Mutating an antibody Fv against a Leptospira MazG domain

The target is the NTP pyrophosphohydrolase MazG putative catalytic core domain-containing protein from Leptospira.

Target sequence: MTHTYNILKLIQLERGRQETLKQTGKFQFTCADPISDWKKLPILLEEVGEVAKAMNEDDSIGIAKELIQVAAVCVAWLESSTNENIQKLLYEAIENAVGKLKEKETK

Starting Fv, with heavy chain (HC) and light chain (LC) each numbered sequentially: VH: EVQLVESGGGLVQPGGSLRLSCAASGFNFKYYDIHWVRQAPGKGLEWVASINNFLRSTSYADSVKGRFTISADTSKNTAYLQMNSLRAEDTAVYYCAREGDVVDWDIIIFGALEYWGQGTLVTVSS VL: DIQMTQSPSSLSASVGDRVTITCRASQSVGNNLAWYQQKPGKAPKLLIYSATSLQSGVPSRFSGSRSGTDFTLTISSLQPEDFATYYCQQHEFEIFTFGQGTKVEIK

Here is the predicted structure of the unmutated complex.
Amino acid sequence: MTHTYNILKLIQLERGRQETLKQTGKFQFTCADPISDWKKLPILLEEVGEVAKAMNEDDSIGIAKELIQVAAVCVAWLESSTNENIQKLLYEAIENAVGKLKEKETK
Amino acid sequence: EVQLVESGGGLVQPGGSLRLSCAASGFNFKYYDIHWVRQAPGKGLEWVASINNFLRSTSYADSVKGRFTISADTSKNTAYLQMNSLRAEDTAVYYCAREGDVVDWDIIIFGALEYWGQGTLVTVSS
Amino acid sequence: DIQMTQSPSSLSASVGDRVTITCRASQSVGNNLAWYQQKPGKAPKLLIYSATSLQSGVPSRFSGSRSGTDFTLTISSLQPEDFATYYCQQHEFEIFTFGQGTKVEIK
């Protein structure tokens, strides 16, 4: 397995852990729930703050853990988007990338 | 409680097709990898295929590549193994299994198969 | 593919005996090796993951060790419930490989 793949697996498993904590009642919600985005941004910023705290404490393992949690909040937030919102974002990104690749091929 | 229940086994002719199901419960299905492992009568365990529902990737043993397809329907919490061009040597009990979690940040158990179903028998014979 | 060569294929032992089963990988898998116990008519049960780590609920008489590409499962004092077939499995790569199995029988 590659280093990048292992990092992606850690993010995957953290999302699973968060959803289990919701199912068992330890979390009232996750950012994947259909709640206001205004509630999600403070959660993300709190996790970024935990990265900064770990850096100030010279806690290299803590930095990695909090970065995985930052990534997991971002994934959860994107998961809460409707299929239409996600599909629109992906279409725009794919169209831009395909257009740039076609321009390179014709040049 | 994590549970995995296989179904869809049975008797099939060589060259035939069969689709196995693995119904999962007790965990959030889309965040965990599902594997199929088979065991021919009186023989050892053989890994067959895996699906990562989160990263949307699949892997296959050389012995089944091109003939078997693993898939999942996350809305039904179910993984599938589509088996085509079946051969006598595909006769086995087929287990589905789930990979484990991270227990400690310096100990990683993903790739190890923590939970197993009871298995479903596939017999390929004329 | 990585081949896992397990030995012995079978052994006979008495309750209280120390039992050692070995597994050799055809190339390095790091510590990404698991051990399973299987009783007749039952699904396998995970005993050891990451070469040396004991799965929750598994008795402490089970232990795993590694020397390079050689891996060992040890049962320090065999109990009646330990008569079973044992498998090693590599989990380093996206293609997973089991050893041939070791049947532990009552003497």
């Amino acid at each position: 397995m590659t280093h990048t793949y292992n990092i992606l697996k850690l993010i995957q498993l953290e999302r699973g852990r968060q959803e289990t904590l919701k199912q068992t009642g330890k979390f009232q919600f996750t950012c994947a729930d259909p709640i206001s985005d205004w509630k999600k941004l403070p959660i993300l910023l709190e996790e970024v703050g935990e990265v900064a705290k770990a850096m100030n404490e010279d806690d290299s393992i803590g930095i990695a853990k909090e970065l995985i949690q930052v990534a997991a909040v971002c994934v959860a937030w994107l998961e809460s988007s409707t299929n239409e919102n996600i599909q629109k974002l992906l279409y725009e990104a794919i169209e831009n990338a395909v257009g740039k690749l076609k321009e390179k091929e014709t040049k | 409680e994590v549970q995995l229940v296989e179904s869809g086994g049975g008797l099939v002719q060589p060259g035939g097709s069969l689709r196995l199901s693995c119904a999962a419960s007790g965990f959030n299905f889309k965040y965990y990898d599902i594997h199929w492992v088979r065991q021919a009568p009186g023989k050892g365990l053989e890994w067959v295929a895996s699906i990562n529902n989160f990263l949307r990737s699949t892997s296959y043993a050389d012995s089944v590549k091109g003939r078997f397809t693993i898939s999942a329907d996350t809305s039904k919490n179910t993984a599938y193994l589509q088996m085509n061009s079946l051969r006598a040597e595909d006769t086995a009990v087929y287990y589905c299994a789930r990979e484990g979690d991270v227990v400690d940040w310096d100990i990683i158990i993903f790739g190890a198969l923590e939970y197993w179903g009871q298995g479903t028998l596939v017999t390929v014979s004329s | 593919d990585i081949q896992m060569t397990q030995s012995p294929s079978s052994l006979s032992a008495s309750v209280g005996d120390r039992v050692t089963i070995t597994c050799r990988a055809s190339q390095s898998v790091g510590n990404n090796l698991a051990w399973y116990q299987q009783k007749p008519g039952k699904a396998p049960k995970l005993l050891i993951y990451s070469a040396t780590s004991l799965q929750s609920g598994v008795p402490s008489r089970f232990s795993g060790s590694r020397s390079g590409t050689d891996f060992t499962l040890t049962i320090s004092s065999l109990q009646p419930e330990d008569f079973a077939t044992y498998y090693c499995q590599q989990h380093e790569f996206e293609i997973f490989t089991f050893g041939q199995g070791t049947k532990v029988e009552i003497k």

All structures and changes in binding here are predictions, not measurements.

Step 1. We mutate HC tyrosine 31 to phenylalanine in CDR-H1. The tyrosine lies against target Arg15, Gly16, Glu19 and Glu79, hydrogen bonds to Arg15 and Glu79, and reaches Gln12 through its backbone. The predicted verdict is essentially unchanged binding, so the parent sequence stays. Phenylalanine gives up the side-chain hydrogen bonds and the Glu79 contact but keeps the rest, which suggests that the ring matters more than its hydroxyl.

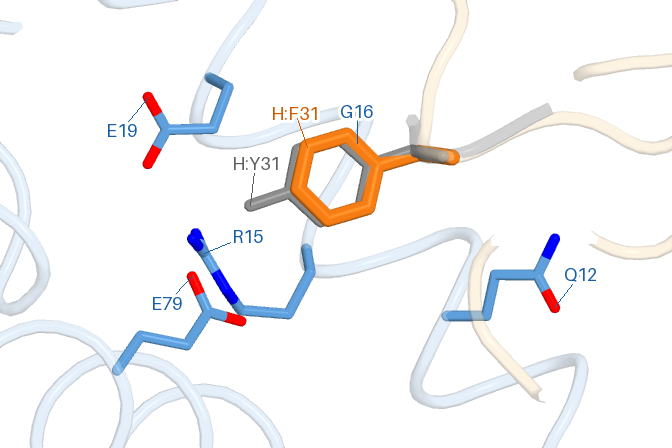
HC tyrosine 31 to phenylalanine, with the old side chain gray, the new one orange, and target Gln12, Arg15, Gly16, Glu19 and Glu79 blue. Only one of the repeated predictions is pictured each time, with dashes for its possible hydrogen bonds; some don't hold up in repeat predictions, and the text doesn't count them.

Step 2. HC asparagine 28 to glutamine is paired with LC glutamate 94 to valine. The asparagine rests on target Glu19, and the glutamate only grazes target Tyr5. Predicted affinity stands about level with that of the parent sequence, and neither mutation is kept. The longer HC Gln28 adds a hydrogen bond to target Gln23, while LC Val94 makes no lasting contact. An exposed hydrogen bond may gain little over one to water.

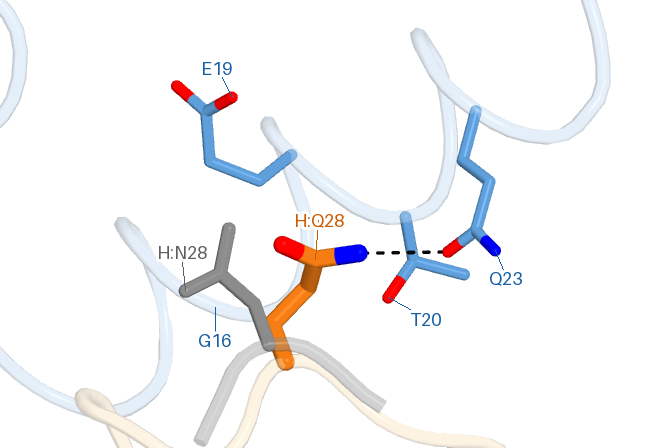
HC asparagine 28 to glutamine, with target Gly16, Glu19, Thr20 and Gln23.

Step 3. Next come HC tyrosine 31 to serine and HC tyrosine 32 to aspartate. Together these rings cover a helical stretch of the target, the first over Arg15, Gly16 and Glu19, the second over Leu13 and Gly16. Computed against the parent sequence, the outcome is strongly negative for binding, and both are discarded. No reliable complex emerges. Two small polar residues probably cannot replace that much packing surface, though their effects are not separable here.

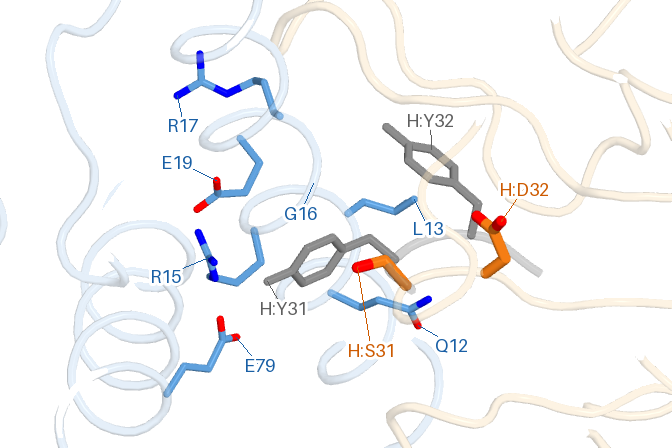
HC tyrosine 31 to serine and tyrosine 32 to aspartate, with target residues including Leu13, Arg15, Gly16 and Glu19.

Step 4. Now HC tyrosine 31 to serine is made alone, at the ring that covers target Arg15, Gly16 and Glu19. If this mutation is applied, binding is expected to fall sharply, so the tyrosine stays. Again the Fv finds no convincing placement. Since phenylalanine is tolerated, the likely cost is the missing ring: target Gly16 has no side chain, leaving a flat patch that an aromatic can cover and serine cannot.

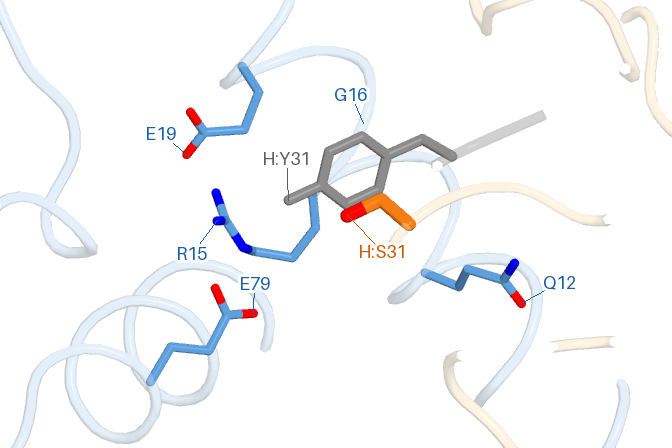
HC tyrosine 31 to serine, with target Gln12, Arg15, Gly16, Glu19 and Glu79.

Step 5. This variant combines HC phenylalanine 29 to isoleucine with HC valine 102 to isoleucine. The phenylalanine has no persistent target contact, while the valine, in CDR-H3, sits on target Leu13. Modelled binding is stronger than that of the parent sequence, and the pair is carried forward. HC Ile102 spans target Leu13, Glu14 and Arg17, although HC Asn28 slips off Glu19. The extra carbon plausibly improves packing, but HC Ile29, still clear of the target, could contribute by shaping CDR-H1.

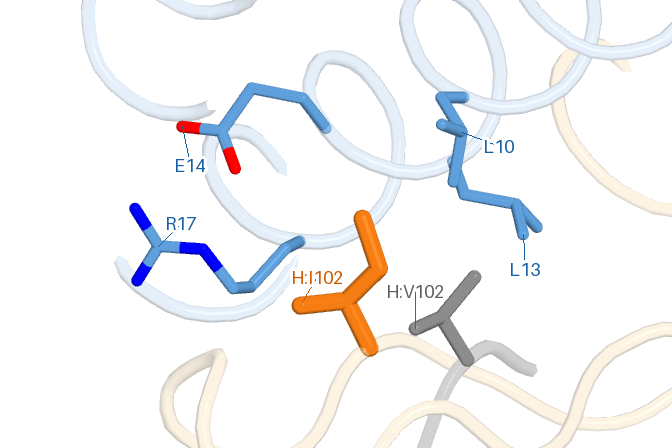
HC valine 102 to isoleucine, with target Leu10, Leu13, Glu14 and Arg17.

Step 6. We change HC tryptophan 105 to glutamate. The tryptophan hydrogen bonds to target Glu14 and nestles against Glu14, Lys65 and Ile68. The computed verdict is reduced binding, and the mutation is dropped. Glutamate holds no stable contact, not even with Lys65. The site appears to favor a broad, mostly nonpolar side chain, and a carboxylate may also be repelled by Glu14.

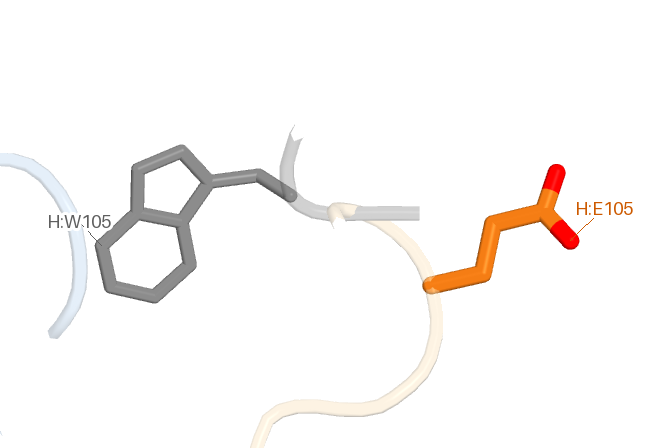
HC tryptophan 105 to glutamate, with the old binder overlaid on the new pose and no target residue near enough to draw.

Step 7. HC glutamate 114 to glutamine alters the base of CDR-H3, where the glutamate is out of contact with the target. Predicted affinity stands above that of the parent sequence, so the glutamine is adopted. It makes no contact either. Elsewhere, HC Trp105 adds packing against target Gln69, and HC Lys30 loses a salt bridge to target Glu79. Removing the charge may influence how the loop sits, but the contacts offer no clear explanation.

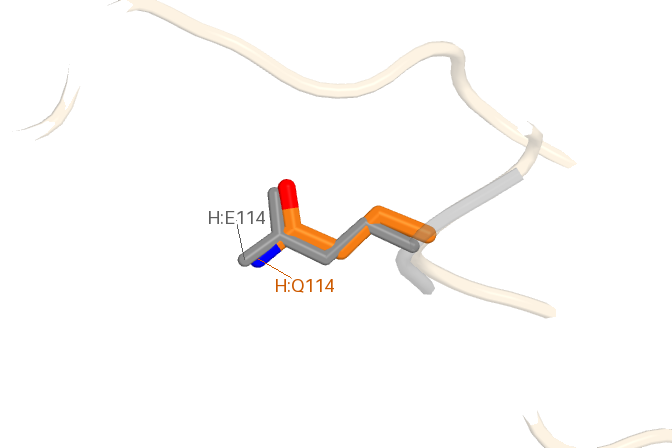
HC glutamate 114 to glutamine, with no target residue near enough to draw.

Step 8. Here we take HC isoleucine 102 to leucine and HC phenylalanine 110 to leucine. The isoleucine touches target Leu13, Glu14 and Arg17, and the phenylalanine touches Asn6, Lys9, Leu10 and Leu13. The computed outcome relative to the parent sequence is negative for binding, and neither is retained. HC Leu102 no longer reaches Arg17, HC Leu110 merely brushes the helix, and HC Trp105 loses its hydrogen bonds to target Glu14 and Lys65. Shape seems to count as well as hydrophobicity, though either mutation could be responsible.

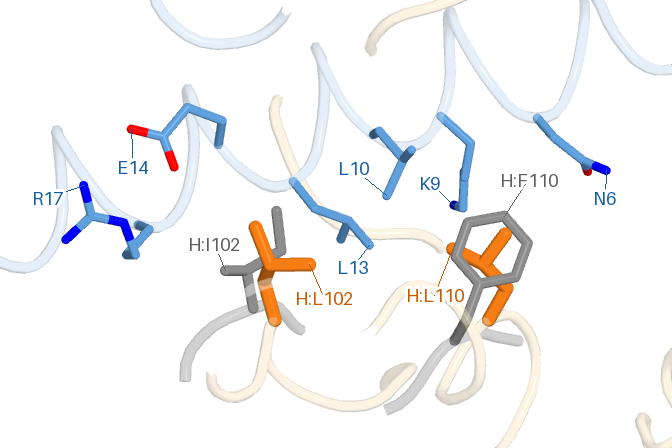
HC isoleucine 102 to leucine and phenylalanine 110 to leucine, with target Asn6, Lys9, Leu10, Leu13, Glu14 and Arg17.

Step 9. HC asparagine 52 to tyrosine, in CDR-H2, comes with HC aspartate 106 to serine. The asparagine hydrogen bonds to target Gln12, and the aspartate forms a salt bridge with target Lys65. With both applied, binding is predicted to drop steeply, and the parent sequence stands. Neither replacement engages the target. HC Ile108 picks up target Leu10, but HC Phe54 leaves Val75, HC Ile102 leaves Arg17, and HC Trp105 loses its bond to Glu14, suggesting a disturbance across both loops.

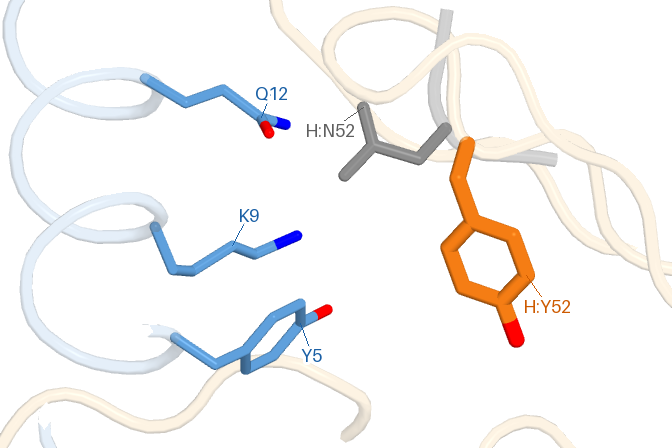
HC asparagine 52 to tyrosine, with target Tyr5, Lys9 and Gln12.

Step 10. The mutation is HC serine 57 to glycine, at a CDR-H2 position with no regular target contact. This variant's modelled binding is on par with that of the parent sequence, and it is not taken up. Glycine also stays clear of the target, so the serine side chain probably contributes little.

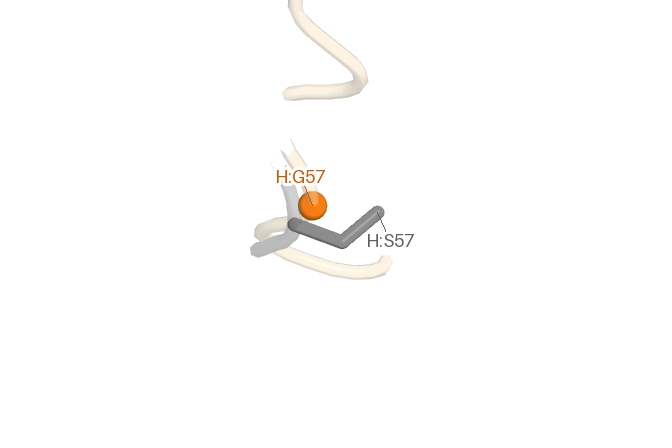
HC serine 57 to glycine, with no target residue near enough to draw.

Step 11. We make HC asparagine 52 to tyrosine by itself, replacing the amide that hydrogen bonds to target Gln12. The predicted verdict is greatly reduced binding, so the asparagine remains. Tyrosine loses that bond and only skims target Tyr5, while HC Phe110 comes away from target Leu13. The ring is probably too bulky for this polar site. This mutation is enough to account for a large loss in step 9, leaving the value of HC Asp106 unresolved.

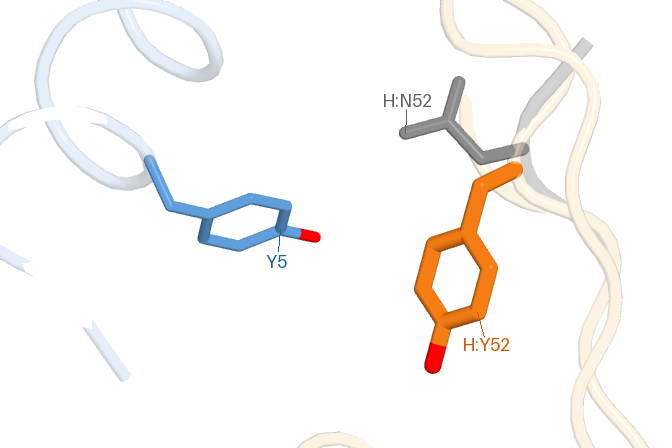
HC asparagine 52 to tyrosine near target Tyr5, with the old binder overlaid on the new pose.

Step 12. HC tyrosine 31 to histidine is combined with HC glycine 100 to tryptophan. The tyrosine covers target Arg15, Gly16 and Glu19, and the glycine lies just within reach of target Leu13. Computed affinity stands far below that of the parent sequence, and both are set aside. There is no trustworthy bound structure to inspect. Histidine may be too small and polar, or tryptophan may crowd a space that only glycine fits.

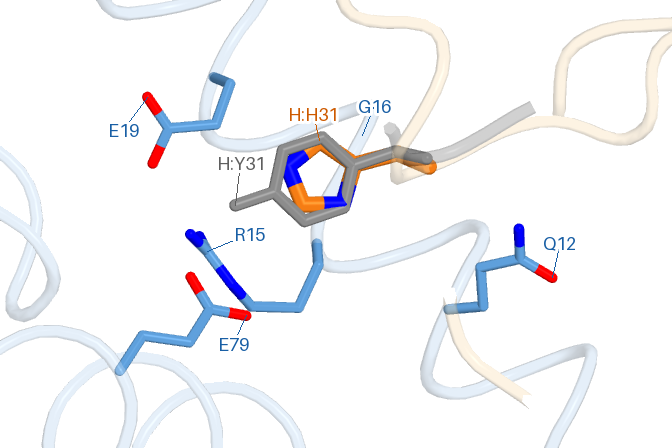
HC tyrosine 31 to histidine, with target Gln12, Arg15, Gly16, Glu19 and Glu79.

Step 13. We try HC glycine 26 to histidine, where CDR-H1 makes glancing contact with target Gln23. Computed against the parent sequence, the outcome is roughly flat for binding, and glycine stays. Histidine touches Gln23 just as lightly, so this rim position seems to have room for a side chain without rewarding it.

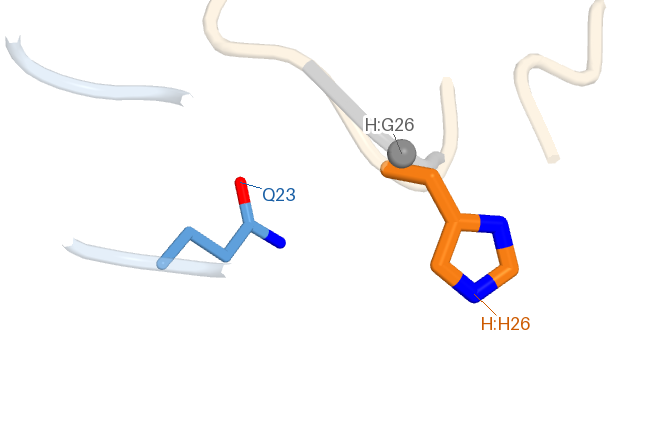
HC glycine 26 to histidine, beside target Gln23.

Step 14. HC arginine 56 to glycine changes a CDR-H2 residue that has no sustained target contact. If it is applied, binding is expected to go up, and it joins the parent sequence. The glycine touches nothing on the target, but HC Lys30 regains its salt bridge to target Glu79. The effect looks indirect: glycine might ease the turn carrying HC Phe54 and Leu55, which meet target Val75 and Tyr5 respectively.

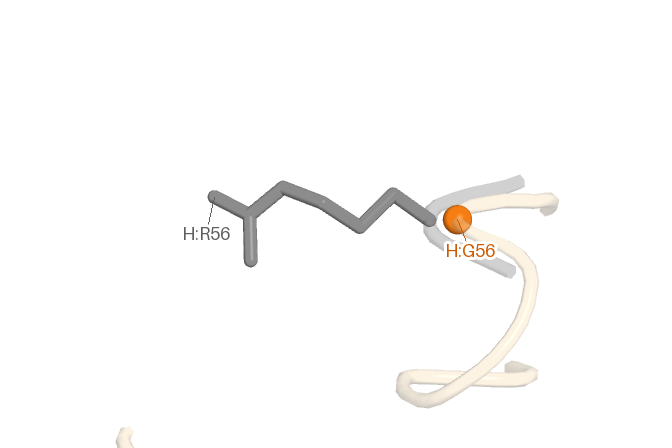
HC arginine 56 to glycine, with no target residue near enough to draw.

Step 15. This step joins HC aspartate 101 to glycine with LC phenylalanine 96 to arginine, in CDR-L3. Neither original residue holds a contact with the target. The variant's predicted binding is stronger than that of the parent sequence, so both are carried forward. HC Gly101 lightly touches target Leu13, and LC Arg96 sits near target Lys9, a pairing of like charges that would normally be unfavorable. These contacts do not explain the gain, and neither mutation can be credited alone.

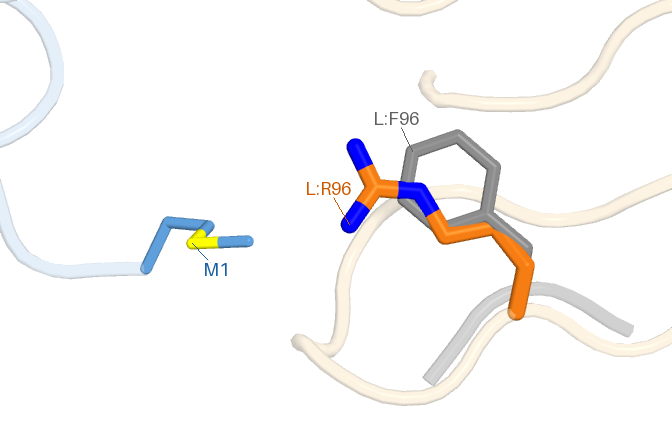
LC phenylalanine 96 to arginine, with target Met1.

Step 16. We pair HC glycine 26 to valine with HC tyrosine 31 to glutamate. The glycine grazes target Thr20 and Gln23, while the tyrosine lies against Arg15, Gly16, Glu19 and Glu79. The modelled verdict is reduced binding, and the parent sequence is retained. HC Val26 remains peripheral, and HC Phe27 gains a backbone hydrogen bond to target Gln23. HC Glu31 still covers Arg15 and Gly16, but loses Glu19 and the side-chain hydrogen bonds, and puts its charge near Glu79. Lost packing and repulsion are plausible causes, although the valine may share the blame.

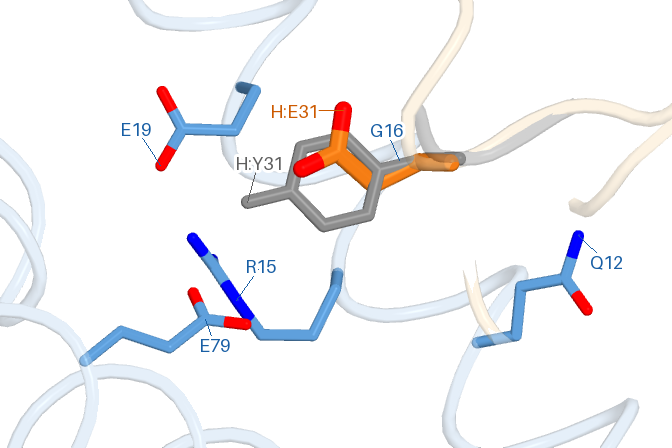
HC tyrosine 31 to glutamate, with target Gln12, Arg15, Gly16, Glu19 and Glu79.

The best design overall comes from step 15 and is predicted to bind far better than the starting Fv. It carries HC Ile29, Gly56, Gly101, Ile102 and Gln114, plus LC Arg96.

Final sequence: VH: EVQLVESGGGLVQPGGSLRLSCAASGFNIKYYDIHWVRQAPGKGLEWVASINNFLGSTSYADSVKGRFTISADTSKNTAYLQMNSLRAEDTAVYYCAREGGIVDWDIIIFGALQYWGQGTLVTVSS VL: DIQMTQSPSSLSASVGDRVTITCRASQSVGNNLAWYQQKPGKAPKLLIYSATSLQSGVPSRFSGSRSGTDFTLTISSLQPEDFATYYCQQHEFEIRTFGQGTKVEIK

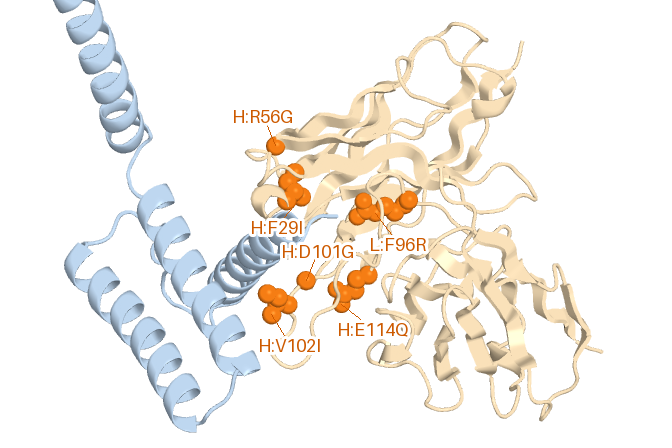
The final complex, with the target pale blue, the binder pale orange, and side chains that differ from the start as orange spheres.

The predictions favor a binder that grips the target's N-terminal helix mainly through the heavy chain. HC position 31 wants a tyrosine or phenylalanine ring over target Arg15, Gly16 and Glu19. Target Leu13 is surrounded by HC Tyr32, Ile102 and Phe110, and HC Trp105 bridges target Glu14 to Lys65, Ile68 and Gln69. Among the polar contacts, the compact HC Asn52 bonds to target Gln12, while HC Asp33 and Glu99, never varied here, pair with target Lys9.

The computed results argue against serine at HC 31, a bulky ring at HC 52 and an acid at HC 105. They also caution, from paired mutations only, against an acid at HC 31 and leucines at HC 102 and 110. Rim mutations at HC 26 and 28 bring no evident benefit. Once the core contacts are in place, the predictions favor exploring loop residues that stay off the target, as with HC Gly56 and Gln114.